# Substitutions in an antibody Fv against an Immunity protein 35 domain

The target was a bacterial Immunity protein 35 domain-containing protein.

Target sequence: MEYEVAKQRVHKFINDRFDSDDELIIEDEGIIETDFGWVFPYDSKKFLESGELIYASVGNAPIIFDNRDESIHITGTAHDVDYYINQHQEYYNPQS

Starting Fv, with heavy (HC) and light (LC) chains each numbered sequentially: VH: EVQLVESGGGLIQPGGSLRLSCAASGFTFSSYHMSWVRQAPGKGLEWVSVIYAIGLTNYADSVKGRFTISRDNSKNTLYLQMSSLRAEDTAVYYCAREEYGPFDYWGQGTMVTVSS VL: DIQMTQSPFTLSASVGDRVTITCRASQSVYGFLNWYQQKPGKAPKLLIYANDKLESGVPSRFSGSESGTDFTLTISSLQPEDFATYYCQQFDPSGDTFGQGTKVEIK

Here is the predicted structure of the unmutated complex.
């Protein structure tokens, strides 16, 4: 799957699945490319456009997109993103 | 040590409302996703709802529109507001901490009985 | 939606037996599969996460494996404290899904 299509799927996923008052937007400068796909951080549209902390989401649980099977995975906020990348890479091996 | 203690269960009539609480300690509560999982007497586990650390929520179809999950990070407390209760909502309700898929810590549960 | 079908629903075994429990996903697995142990009147306890990783403090007689959409929990030599109900659980984008449970009973 192409990067732009994957990004659009993740944008739709976070806005369709989560009960948020504001649109969530993928934070382009924080996107990480991996061997298996991409990691997409996000925040509220109002915060990303204004820079005002009153609109900021508390914590960030970036989304892993695995391009091998087109799967979407929600990470946690208790660790750095590298922890979740390593856990996914080491323990997830889809069969296609 | 991580501890989760549920409270607020009881006997309620159909159509009634009840609020469950889960007091958390021993970890940075605001950094974790929290879920409610229920178990009807003699039955298996059923996921009910999650609230993510960032405040986003999701619900099982069976409770959507009737139940509201919330959290108060200043009190280290998870809540489940239940309304329009039905007999099939009768269950032990567990709160559980979620870290990248698994529920690694569970409370002892609180019993909700919906009966006329 | 992904459905998790556990088999068997009930299993009778003796101390020392090798026990195998299977969980089948209805379609390709996106996330991690976890296994929980539950004793009567108690909360579930995480045993295995990420298909085959033992949670801290879980005895090494427990193991997990996967092949396609089939996932297996194995107890290599059943102990008295292992008589319990076991559940698999998987992340689904529409919500988490548990198997129906497998009760392991003393023969």
């Amino acid at each position: 799957m192409e990067y732009e299509v994957a990004k659009q799927r993740v944008h739709k996923f976070i806005n369709d699945r989560f009960d948020s008052d504001d649109e969530l937007i993928i934070e382009d400068e924080g996107i990480i490319e991996t061997d298996f796909g991409w990691v997409f951080p996000y925040d509220s549209k109002k915060f990303l456009e204004s820079g005002e902390l009153i609109y900021a989401s508390v914590g960030n649980a970036p989304i892993i997109f695995d391009n091998r099977d087109e799967s979407i995975h929600i990470t946690g906020t208790a660790h750095d993103v590298d922890y979740y990348i390593n856990q996914h890479q080491e323990y997830y091996n889809p069969q296609s | 040590e991580v501890q989760l203690v549920e409270s607020g269960g009881g006997l309620i009539q159909p159509g009634g409302s009840l609020r469950l609480s889960c007091a958390a300690s021993g970890f940075t509560f605001s950094s974790y996703h929290m879920s409610w999982v229920r178990q009807a007497p003699g039955k298996g586990l059923e996921w009910v709802s999650v609230i993510y650390a960032i405040g986003l929520t999701n619900y099982a179809d069976s409770v959507k529109g009737r139940f509201t999950i919330s959290r108060d990070n200043s009190k280290n407390t998870l809540y489940l507001q239940m309304s329009s209760l039905r007999a099939e909502d009768t269950a032990v309700y567990y709160c559980a901490r979620e870290e990248y898929g698994p529920f690694d810590y569970w409370g002892q549960g609180t019993m909700v009985t919906v009966s006329s | 939606d992904i459905q998790m079908t556990q088999s068997p629903f009930t299993l009778s075994a003796s101390v020392g037996d090798r026990v195998t429990i299977t969980c089948r996903a209805s379609q390709s697995v996106y996330g991690f599969l976890n296994w929980y142990q539950q004793k009567p009147g108690k909360a579930p306890k995480l045993l295995i996460y990420a298909n085959d990783k033992l949670e801290s403090g879980v005895p090494s007689r427990f193991s997990g494996s996967e092949s396609g959409t089939d996932f297996t929990l194995t107890i290599s030599s059943l102990q008295p404290e292992d008589f319990a109900t076991y559940y698999c659980q998987q992340f689904d984008p529409s919500g988490d899904t548990f198997g129906q449970g497998t009760k392991v009973e003393i023969k």

All structures and outcomes below were predicted computationally, and none has been tested by experiment.

## CDR-H2 and CDR-L3

The first variant carried HC I54A in CDR-H2. The starting design could not be placed reliably on the target, so I54 had no assignable contacts. Swapping in HC I54A was predicted to leave the Fv a far stronger binder. A54 lay against target loop residues G59 and N60, suggesting that this close approach had room for a methyl group but not for isoleucine. The substitution was carried forward.

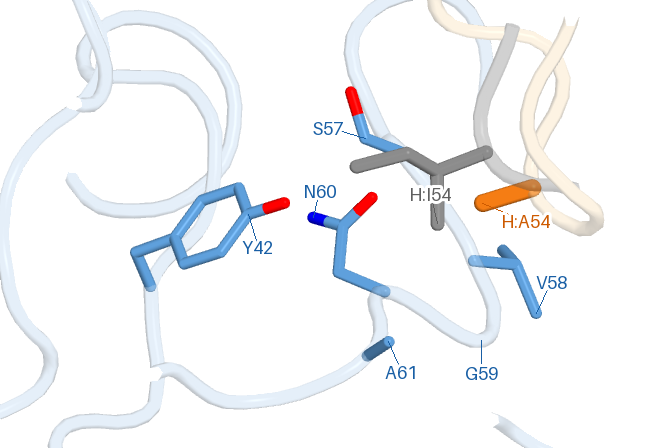
HC I54A, with the old side chain in gray, the new one in orange, and target Y42 and S57 to A61 in blue. Throughout, dashed lines are the polar contacts of just the one model drawn; the discussion ignores those that don't recur across predictions.

LC D96L replaced a CDR-L3 aspartate that formed a salt bridge with target R17. Against the best design so far, this variant lost heavily on predicted affinity. L96 made no stable target contact, LC G31 lost its backbone hydrogen bond with target I72, and LC F32 left target H73 and H88. The charge pair probably helped to position the light chain as a whole.

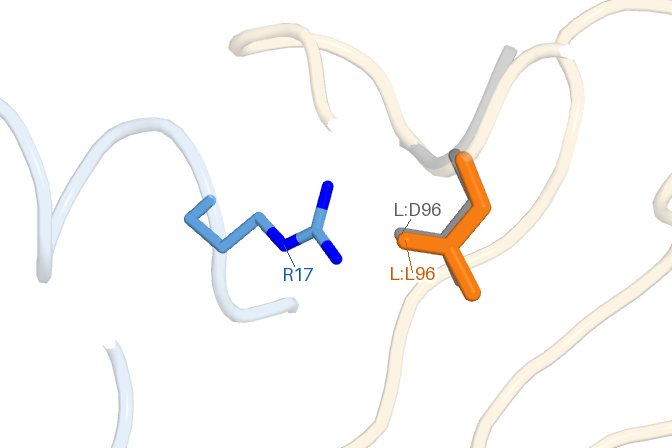
LC D96L, shown with target R17.

## CDR-H3 and the light-chain framework

HC Y100F removed the hydroxyl from a CDR-H3 tyrosine that contacted target H73, I74, T75, Y84 and H88 and hydrogen-bonded to H88. In the predictions, this form performed on a par with the best design so far, and it was not adopted. F100 gave up H73 and the hydrogen bond but reached target I64 and Q87. The backbone bond with target I72 moved from LC G31 to LC Y30, and LC F32 left target H88. The hydroxyl therefore appeared dispensable.

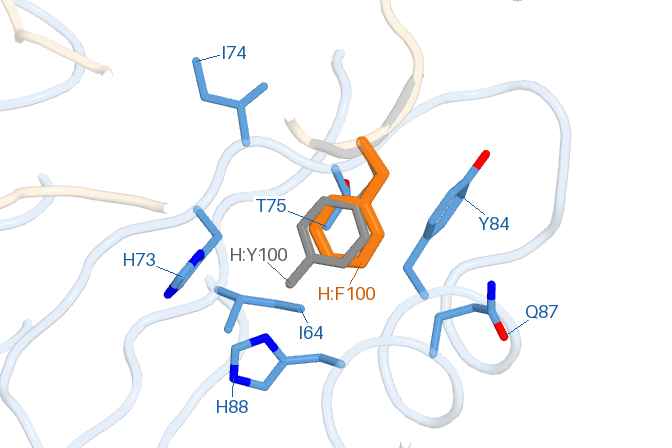
HC Y100F, shown with target I64, H73, I74, T75, Y84, Q87 and H88.

HC Y100D put a short acid in place of the same ring, which spanned a target strand and helix. Following this substitution, predicted binding was reduced. D100 touched only target T75 and Y84, while LC G31, F32 and G95 lost contacts with target I72, H88 and R17, respectively. Aspartate was probably too small and polar to cover the surface beneath the ring.

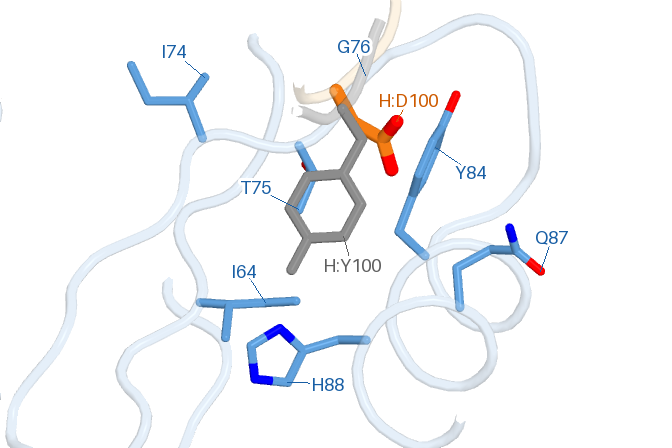
HC Y100D, shown with target I64, I74, T75, G76, Y84, Q87 and H88.

LC Y49T changed a framework tyrosine that had no consistent target contact at this stage. In terms of modelled binding, it was neither a gain nor a loss, and tyrosine was retained. T49 rested against target Y91, but LC K53 lost its hydrogen bond to the Y91 backbone and LC F32 left target H88. These changes may have offset one another.

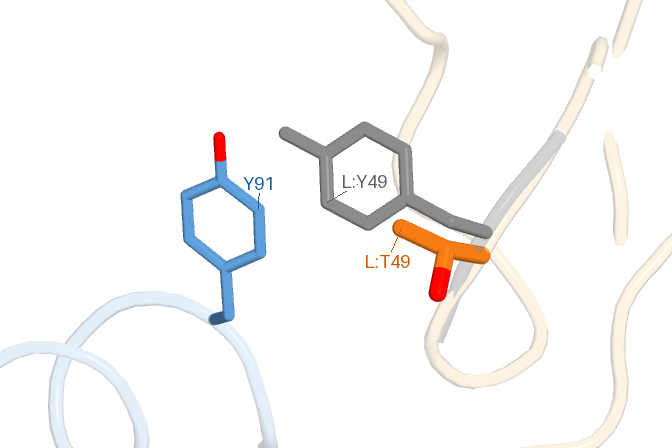
LC Y49T, shown with target Y91.

## CDR-H2 at target R17 to D19

HC L56V shortened a leucine that lay against target F18 and Y42. Swapping in valine was expected to leave the Fv a weaker binder than the best design so far. V56 kept F18 but not Y42. LC Y30 and F32 separated from target F13 and H88, respectively, and the hydrogen bond from LC K53 to target Y91 disappeared. Leucine's extra length was probably needed to reach both aromatic rings.

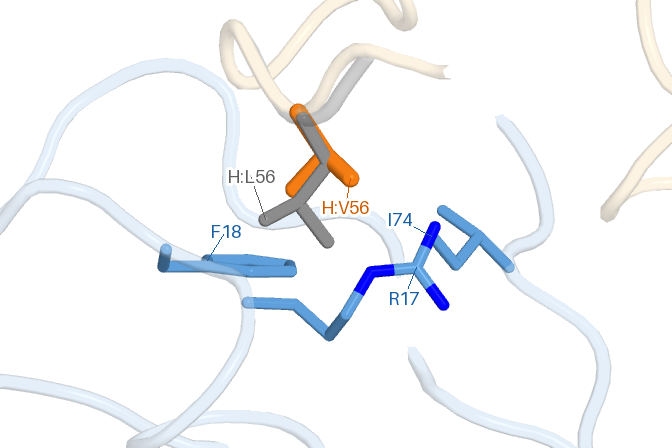
HC L56V, with the earlier binder overlaid on the new pose beside target R17, F18 and I74.

HC N58I replaced an asparagine that hydrogen-bonded to the backbone of target R17. Against the best design so far, the variant lost by a wide margin on computed affinity. It yielded no reliable binding geometry, so no contacts were available to explain the result. A bulky, β-branched side chain may have fitted poorly beside the target backbone.

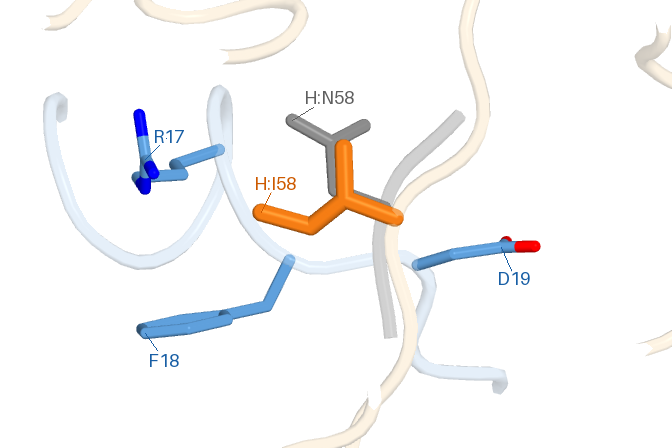
HC N58I, shown with target R17, F18 and D19.

HC N58A exchanged the same hydrogen-bonding side chain for a methyl group. This form was predicted to perform about as well as the best design so far and was not kept. A58 contacted target R17 and HC Y59 gained contact with target D19, although LC G95 lost its backbone bond to R17. Since the amide could be removed at little cost, isoleucine's size or shape was the likelier cause of the preceding result.

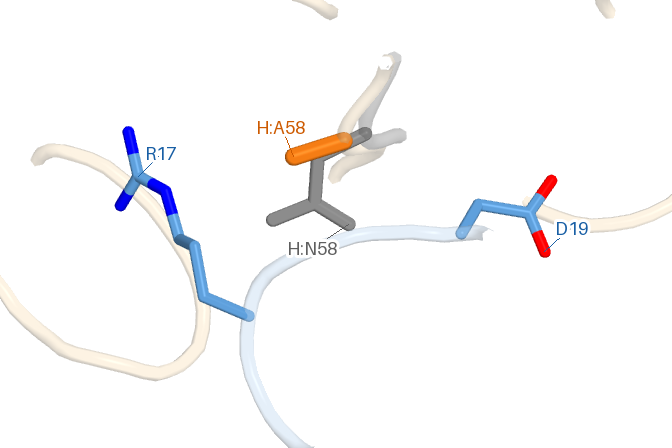
HC N58A, shown with target R17 and D19.

## CDR-H3 and CDR-L2 along the target helix

HC Y100E introduced glutamate where tyrosine bridged target H73 to T75 and helix residues Y84 and H88. Following the substitution, modelled binding was sharply reduced. The Fv could no longer be placed with confidence, leaving its contacts unknown. Together with the aspartate result, this suggested that the site disfavored an acid in place of the ring.

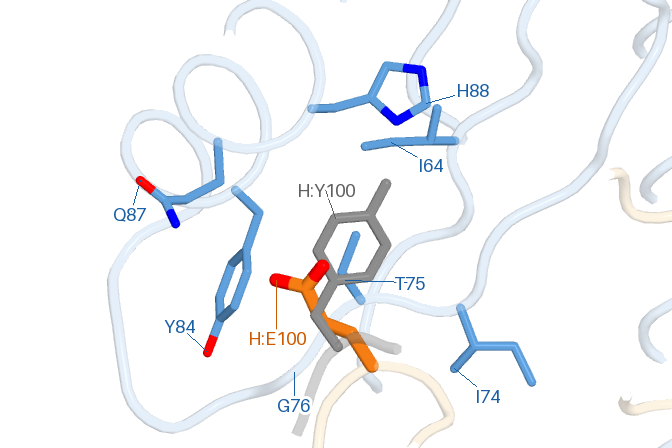
HC Y100E, shown with target I64, I74, T75, G76, Y84, Q87 and H88.

LC K53M altered a CDR-L2 lysine that lay along target Y91 and hydrogen-bonded to its backbone. In terms of predicted binding, it was a step backward from the best design so far. M53 still touched Y91 but made no hydrogen bond, and LC F32 and G95 lost their respective contacts with target H88 and R17. Methionine mimics lysine's aliphatic stem, so the missing amino group was the likely cause.

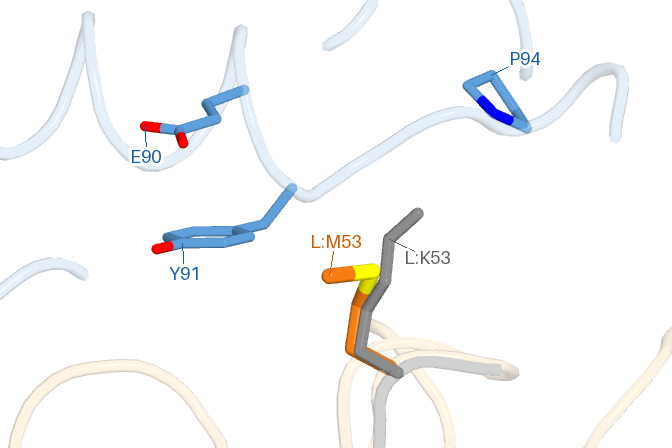
LC K53M, shown with target E90, Y91 and P94.

HC Y100H placed an imidazole where tyrosine contacted target H73, I74, T75, Y84 and H88. Swapping in histidine was predicted to leave the Fv a far weaker binder. H100 retained only T75 and Y84, and LC F32 left target H88. Aromaticity alone seemed insufficient, since only the larger, less polar ring of phenylalanine had matched tyrosine.

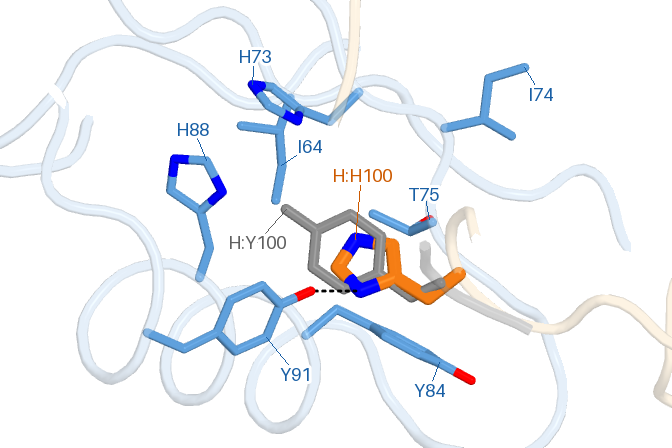
HC Y100H, shown with target I64, H73, I74, T75, Y84, H88 and Y91.

## Around target R17, I72 and the T77 loop

HC V50M lengthened a CDR-H2 valine that only grazed target R17. Against the best design so far, this variant lost on predicted affinity. M50 was likewise in marginal contact with R17, while LC Y30 left target F13 and I72 and LC G31 lost its backbone bond with I72. The larger residue may have acted indirectly, by shifting how the light chain met the target.

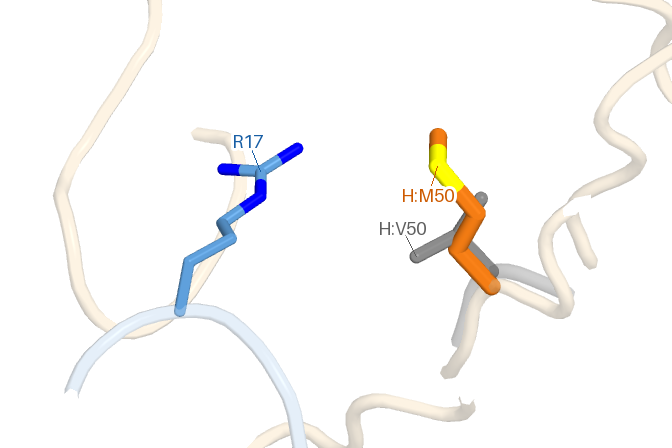
HC V50M, shown with target R17.

HC S31K changed a CDR-H1 serine that touched target A78 and hydrogen-bonded through its backbone to target T77. In the predictions, this form performed better than the best design so far, and it was carried forward with HC I54A. K31 made the same contacts as serine, so these did not explain the gain. Attraction between lysine and the acidic target was one possibility.

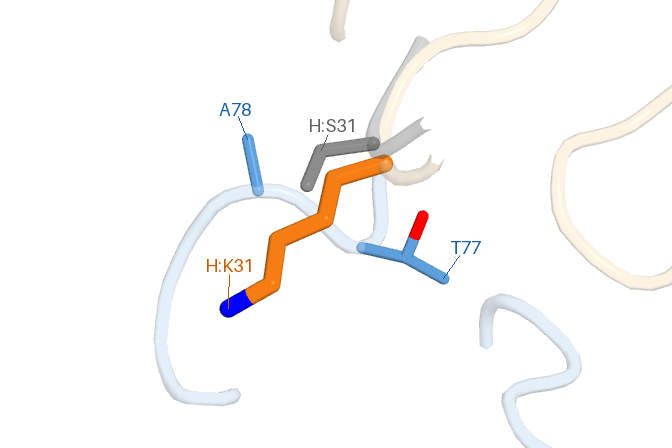
HC S31K, shown with target T77 and A78.

LC Y30Q replaced a CDR-L1 tyrosine that rested on target F13 and I72. Following this substitution, computed binding was greatly reduced. Q30 only brushed target S71 and I72, the backbone bonds from LC V29 and G31 to I72 were lost, and HC Y100 left target Y91. The ring's hydrophobic packing probably held CDR-L1 in register with the target strand.

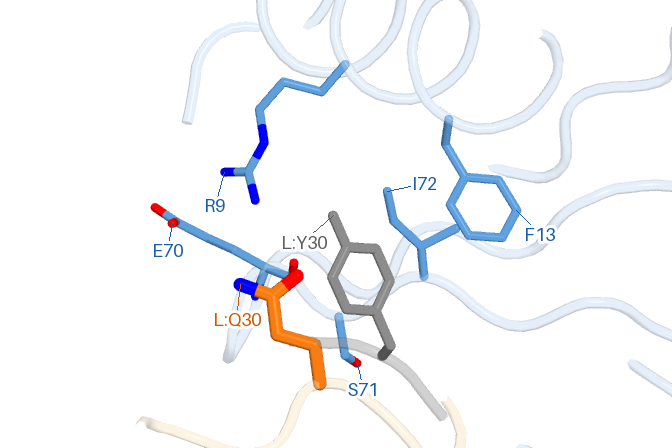
LC Y30Q, shown with target R9, F13, E70, S71 and I72.

HC E99D shortened a CDR-H3 glutamate that hydrogen-bonded to target H79. In terms of predicted binding, it was an improvement over the best design so far, and it was kept. D99 instead hydrogen-bonded to the backbone of target T77 and to target Y84, against which it also packed. With the charge unchanged, the gain probably came from better placement of the carboxylate.

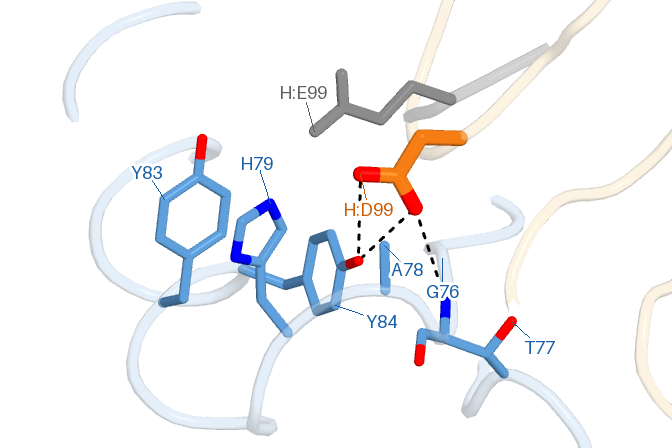
HC E99D, shown with target G76 to H79, Y83 and Y84.

## The whole interface

The best design overall combined HC S31K/I54A/E99D. It had a confidently modelled interface and was predicted to bind far better than the starting Fv.

Final sequence: VH: EVQLVESGGGLIQPGGSLRLSCAASGFTFSKYHMSWVRQAPGKGLEWVSVIYAAGLTNYADSVKGRFTISRDNSKNTLYLQMSSLRAEDTAVYYCAREDYGPFDYWGQGTMVTVSS VL: DIQMTQSPFTLSASVGDRVTITCRASQSVYGFLNWYQQKPGKAPKLLIYANDKLESGVPSRFSGSESGTDFTLTISSLQPEDFATYYCQQFDPSGDTFGQGTKVEIK

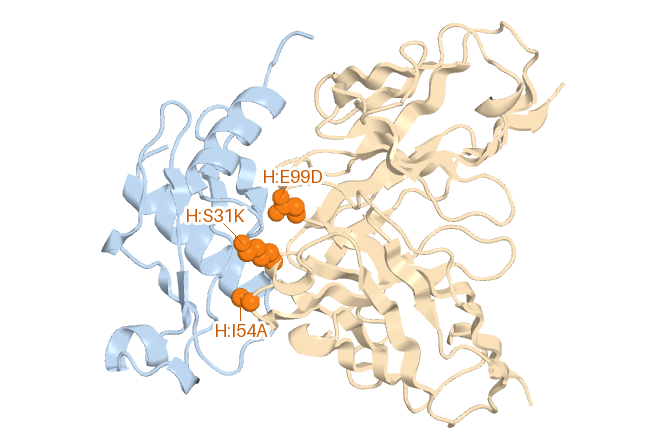
The final complex, with the target in pale blue, the binder in pale orange and the HC S31K/I54A/E99D side chains as orange spheres.

The predictions favored a binder that laid large nonpolar surfaces on the target: tyrosine or phenylalanine at HC 100 against target I74, T75, Y84 and H88, tyrosine at LC 30 against target F13 and I72, and leucine at HC 56 against target F18 and Y42. Among polar contacts, they favored aspartate at LC 96 for target R17, aspartate at HC 99 for target T77 and Y84, and lysine at LC 53 for the backbone of target Y91. Alanine was preferred at HC 54 beside target N60, as was lysine at HC 31, for less certain reasons. HC 58 accepted asparagine or alanine, and LC 49 tyrosine or threonine. LC F32, LC F91 and HC Y52 added aromatic packing but were not varied.

The predictions argued against isoleucine at HC 54 or 58, methionine at HC 50, valine at HC 56, and acids or histidine at HC 100. They also disfavored replacing the ring of LC Y30 with glutamine, or the charged side chains of LC D96 and K53 with nonpolar ones.